# Reshaping a nanobody against an antibiotic biosynthesis monooxygenase

Our target was an antibiotic biosynthesis monooxygenase from a Polyangiaceae bacterium, or possibly one domain of it. The site was a helical surface mixing hydrophobic and charged side chains. Every structure and outcome here came from a prediction model, so the effects on binding are plausible estimates that nobody measured.

Target sequence: MIEIQVVAKFAIKDGNLDEFKRVANEAMAIVREKEAGTLAYDWYFDDENTTCVVIQRYSSPAALLHHIRHVSGHLAELSKLASRSIEVYGIIPPELAEIIAPFGAKIFVPQLWLERQAV

Starting nanobody: DVQLVESGGGSVQAGGSLRLSCAASGRSISTFWVAWFRQAPGKEREFVVAILPKYDLPSYADSVKGRFTISVDNAKDTVYLQMNSLKPEDTAVYYCAAFDLDSTSPSGYEYWGLGTQVTVSS

Backbone model:
């Protein structure tokens, strides 16, 4: 099991919504253009536009690493616009764990999962 | 070729201060994500603090937040770690590491210094 899932939750600071959305759209454009290994990059806002949840899926640890390299500046901008929490799901090699440590990411390893019959 | 050189380590009493430096050569420090790690004897290496020098954006481990301050001098390609209110549990070898933002490598931090010893006595 080599796929990595990431859930990022942002509490957007008062007055920052428009800039937050601008940065989000720039990051999405990079993912679409450059990141075949980013399999999901889905941004959800609550009704009041105060909380944003980003649901992400990467084909491998390397794919997540490439994403971080591409959007490190956007992540920096987002961290100024919102407080955040990051959860990472999968088997994380030590070198990737060191890269994601600055984000304060909580790492969850797989124990049980549903596998459907091939169709 | 990129090299990182740490300096400023030493021995201090608990409550004291030290300032570490990490000087980069070969490329501009702004092309990297720079972090300090530390490793005490018999323990795994642990994250201390990171900075994106281009954006002056630091991130601190909870154990050092409020006591340590990272800063950058882009003109000198040098990152500084000001360590205040030092405790015996801060005793470790401190390593500077750089993650190359321009790389296509699947590896993590590509460049590491040799480390500088910090010893805090009670």

Numbering runs sequentially along each chain, without an antibody scheme. At the start, the nanobody's CDR3 loop surrounded target R69, CDR2 reached target A76, and CDR1 and the framework helped cover target P102. Each design was compared with the parent sequence, meaning the best one so far. Substitutions always refer to the nanobody.

## Y109->H

Let's begin in CDR3, where Y109 lay against target E98 and I99. Histidine was strongly disfavored by the calculation, and no reliable binding pose emerged. Its smaller, more polar ring probably covered I99 poorly.

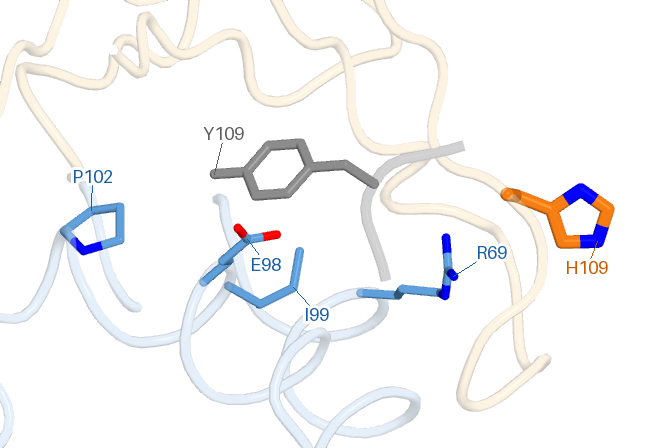
Y109->H overlaid on the parent pose near target R69, E98, I99 and P102, with the old side chain gray, the new one orange and the target blue. Dashes in these pictures mark polar contacts in a single prediction; a bond that most other predictions lack is treated as absent in the text.

## L101->M/S107->G/G108->E/Y109->S

Besides Y109, this design changed S107, whose backbone hydrogen-bonded to target R69, and L101 and G108, which only grazed the target. It came out far behind in the prediction, again without a dependable pose. Losing the ring at 109 was one suspect among several.

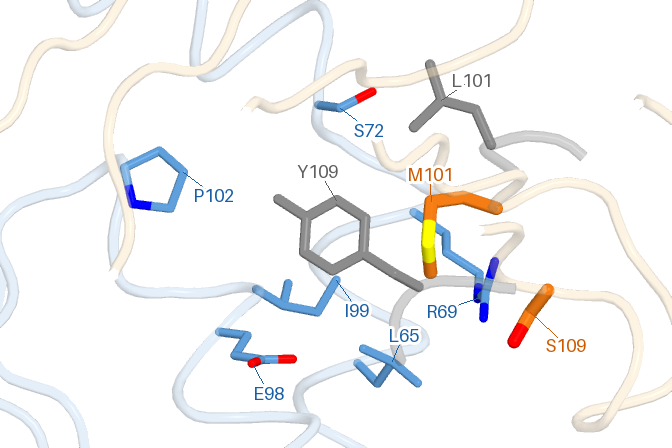
L101->M and Y109->S overlaid on the parent pose near target L65, R69, S72, E98, I99 and P102.

## Y55->I/L57->N/F99->W/G108->Y

In CDR2, Y55 covered target G73 and A76, and L57 also touched A76. In CDR3, F99 nestled against target L65, R69 and I99, while G108 brushed the same area. The combination was far inferior by the score, and the model could not place it confidently. The enlarged CDR3 residues may have crowded the interface.

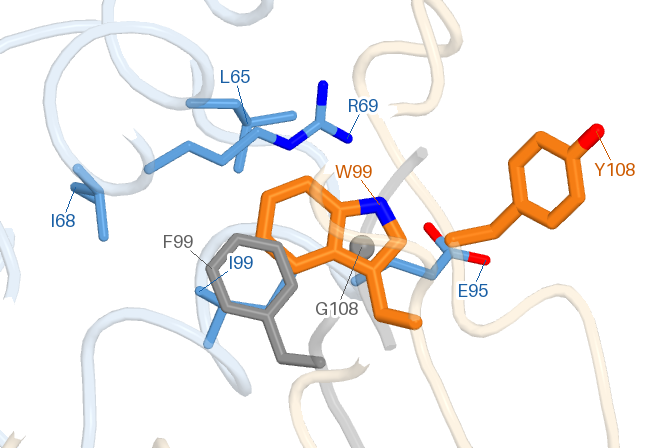
F99->W and G108->Y near target L65, I68, R69, E95 and I99.

## L57->D

Now take L57 alone, resting on target A76. Aspartate was predicted to be beneficial, and this became the parent sequence. D57 kept the A76 contact and added a hydrogen bond to target S79, suggesting that this spot suited a short polar side chain.

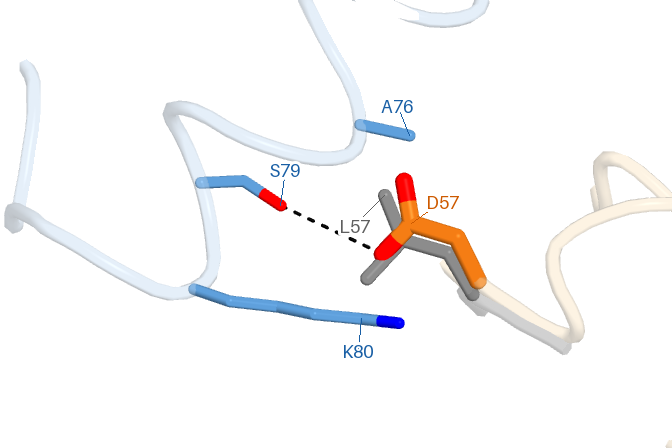
L57->D near target A76, S79 and K80.

## E110->D

E110 in CDR3 formed a salt bridge with target R69. Shortening it was predicted to be neutral, so glutamate stayed. D110 made the same bridge, and the exact reach apparently mattered little.

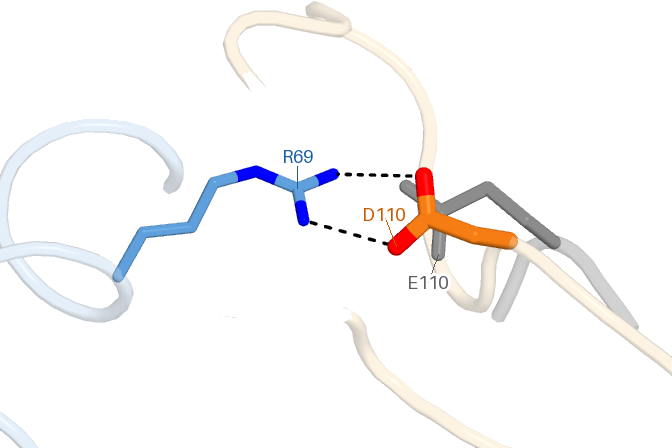
E110->D beside target R69.

## Y55->L/S59->R/S105->M/S107->G

In this parent, Y55 covered target G73 and A76 and made a backbone hydrogen bond to target K80. S59 touched target P102, while the S105 and S107 backbones bonded to R69. The calculation heavily disfavored the design.

L55 lost the K80 bond and G107 lost its R69 bond, although M105 kept its own. R59 gained a hydrogen bond to target S79 but put a positive charge near target R84. Repulsion and lost bonds could both have contributed.

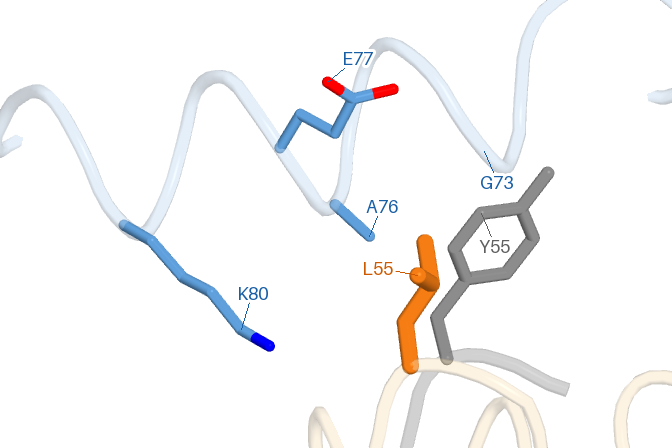
Y55->L near target G73, A76, E77 and K80.

## W33->M

Over in CDR1, W33 packed against target I68, P102 and F103. Methionine came out ahead in the prediction and was carried forward. M33 retained only the P102 contact, yet nanobody Y109 gained a hydrogen bond to the backbone of target E98. Perhaps a slimmer side chain let the surfaces settle together more comfortably.

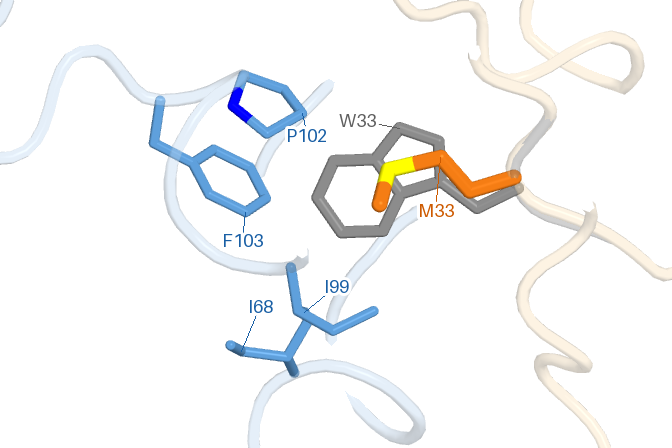
W33->M near target I68, I99, P102 and F103.

## T104->D

T104 in CDR3 had no persistent contact with the target. Aspartate finished level with the parent sequence and was not adopted. It merely skimmed target H66, presumably too lightly to matter.

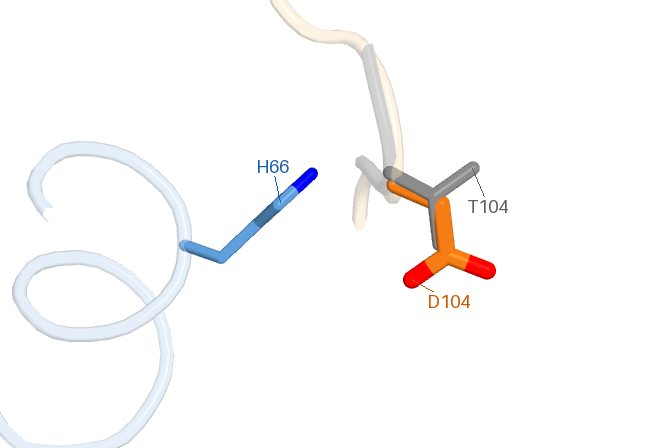
T104->D beside target H66.

## M33->Y/L52->S/F99->Y/S103->F

Here M33 touched target P102, L52 in CDR2 touched S72, F99 sat among L65, R69 and I99, and S103 grazed R69. These substitutions were predicted to be severely deleterious, leaving no trustworthy pose. Added bulk or a hydroxyl in F99's largely hydrophobic surroundings might explain it, but no single cause was isolated.

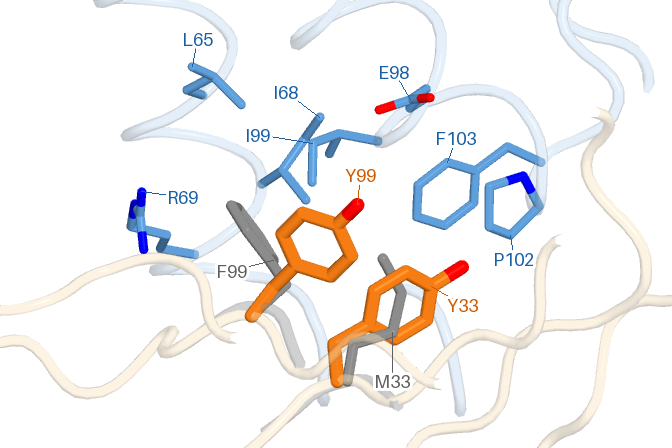
F99->Y and M33->Y overlaid on the parent pose near target L65, I68, R69, E98, I99, P102 and F103.

## G108->N

G108 made only glancing contact with target R69, E95 and I99. Asparagine fell far behind in the prediction, with no convincing pose. Glycine may have provided a backbone shape or a clearance that larger residues could not, consistent with the earlier designs carrying glutamate or tyrosine here.

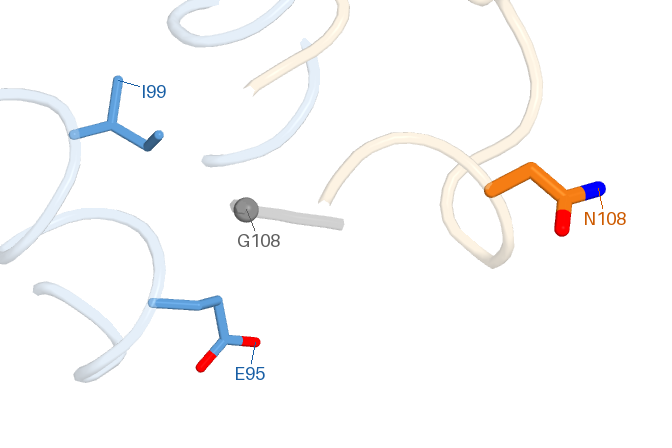
G108->N overlaid on the parent pose near target E95 and I99.

## D57->F/S59->V/S105->Q/E110->K

D57 bonded to target S79, S59 to the backbone of target P102, and the S105 backbone to R69, which also paired with E110. By the score, this design was much inferior.

F57 and V59 still packed against the target but lost their hydrogen bonds, and K110 gave up the salt bridge. Q105 kept its backbone bond and nanobody S103 gained one to R69, while L101 left target S72 and Y109 lost its E98 bond. The charge reversal near R69 was a likely contributor, though it was never tested alone.

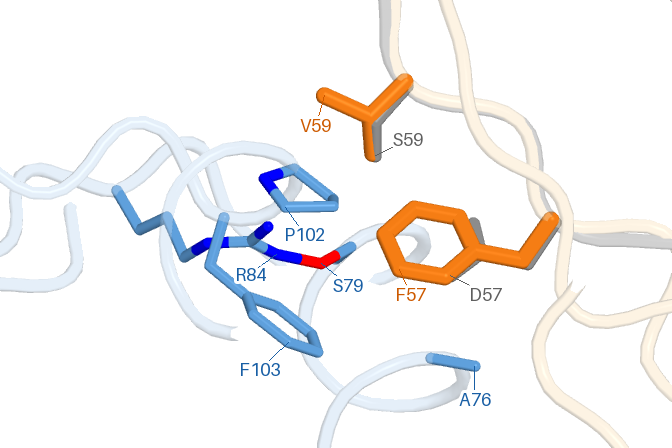
D57->F and S59->V near target A76, S79, R84, P102 and F103.

## F99->P

Back to F99, with its ring against target L65, R69 and I99. Proline was sharply disfavored by the calculation and yielded no credible pose. It probably left that space unfilled and may also have distorted the base of CDR3.

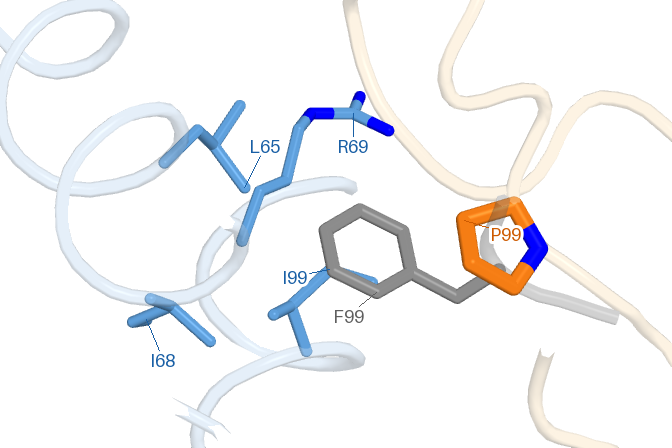
F99->P overlaid on the parent pose near target L65, I68, R69 and I99.

## M33->F/D57->A/P106->V/Y109->F

M33 rested on target P102, D57 bonded to S79, P106 in CDR3 skimmed A62 and L65, and Y109 both packed and hydrogen-bonded at E98. The net effect was predicted to be neutral, and the parent sequence stood.

F33 and F109 preserved their packing, V106 settled on target A62, framework W112 reached target E98, and S103 bonded to R69. Against that, the hydrogen bonds from 57, 107 and 109 disappeared, along with packing by S59 and L101. Gains and losses may have cancelled.

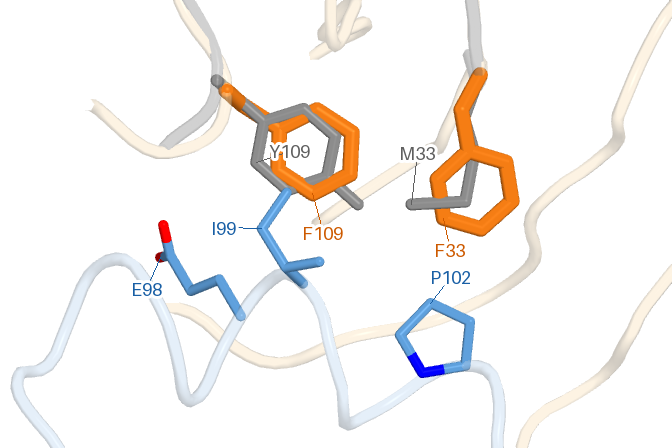
Y109->F and M33->F near target E98, I99 and P102.

## F99->W

This design replaced only F99, the ring lying against target L65, R69 and I99. Tryptophan was predicted to be strongly deleterious, and the pose became uncertain. Since a smaller residue had also fared badly, the space seemed closely matched to phenylalanine.

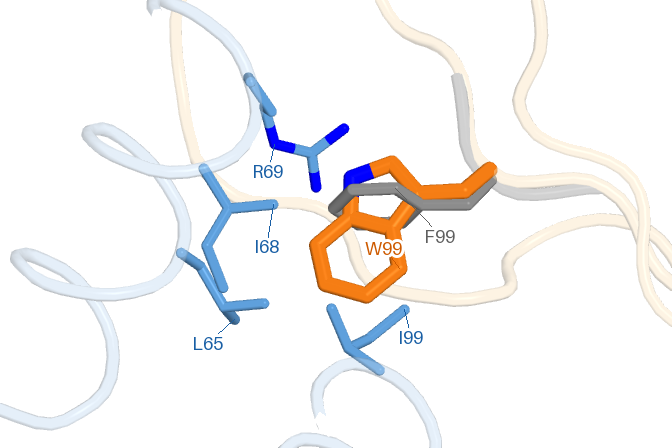
F99->W overlaid on the parent pose near target L65, I68, R69 and I99.

## T31->N/T104->D/P106->T/Y109->F

T31 in CDR1 and T104 had no lasting target contacts. P106 skimmed target A62 and L65, and Y109 lay on target E98 and I99, bonding to the E98 backbone. This design was superior by the score and became the parent sequence.

N31 stayed clear of the target, D104 grazed H66, and T106 packed on A62. F109 lost the hydrogen bond but kept its packing, and W112 again met E98. The added packing may have helped, although similar contacts had appeared in a neutral design, so the contacts did not fully explain the gain.

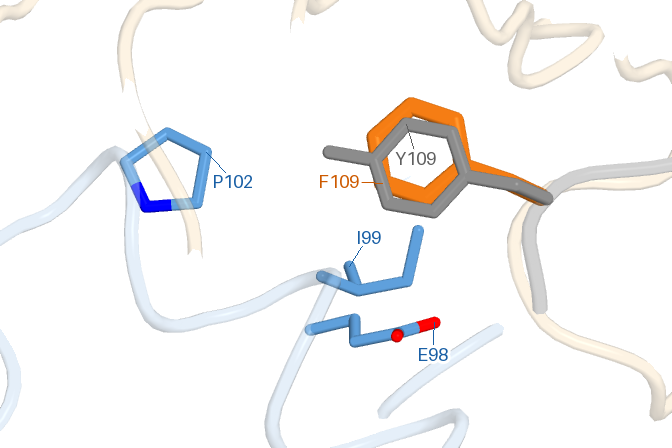
Y109->F near target E98, I99 and P102.

## What this target wants from a binder

That last design was the best overall. It carried T31->N/W33->M/L57->D/T104->D/P106->T/Y109->F and came out far ahead of the start in the prediction, with a confidently modelled interface.

Final nanobody: DVQLVESGGGSVQAGGSLRLSCAASGRSISNFMVAWFRQAPGKEREFVVAILPKYDDPSYADSVKGRFTISVDNAKDTVYLQMNSLKPEDTAVYYCAAFDLDSDSTSGFEYWGLGTQVTVSS

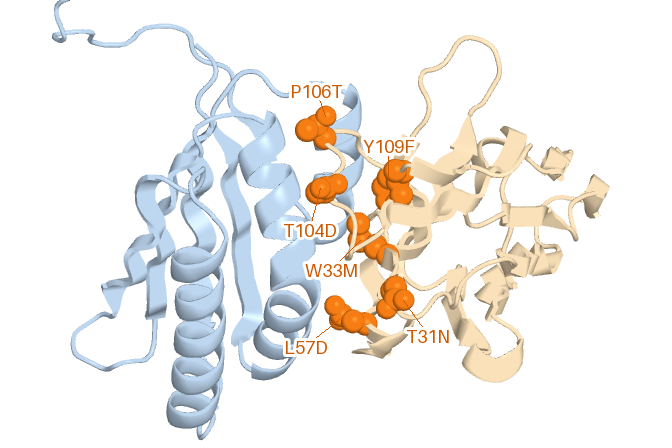
The final complex, with the target pale blue, the nanobody pale orange and side chains that differ from the start as orange spheres.

So what did the predictions favor? In CDR3, they favored phenylalanine at 99 against target L65, R69 and I99, glycine at 108, and phenylalanine or tyrosine at 109 over target E98 and I99. Target R69 was held by the backbones of nanobody D100, S105 and S107, and by an acid of either length at 110.

Around target P102, they preferred methionine to tryptophan at 33, supported by nanobody F47, A50 and S59. Toward target S79, they preferred aspartate to leucine at 57. Framework F37 and R45 met target E98 from start to finish, but were never varied.

The substitutions the predictions most clearly advised against were proline or tryptophan at 99, asparagine at 108 and histidine at 109. Positive charge at 59 or 110, facing the target's arginines, also looked unwise, though that evidence came only from combined substitutions.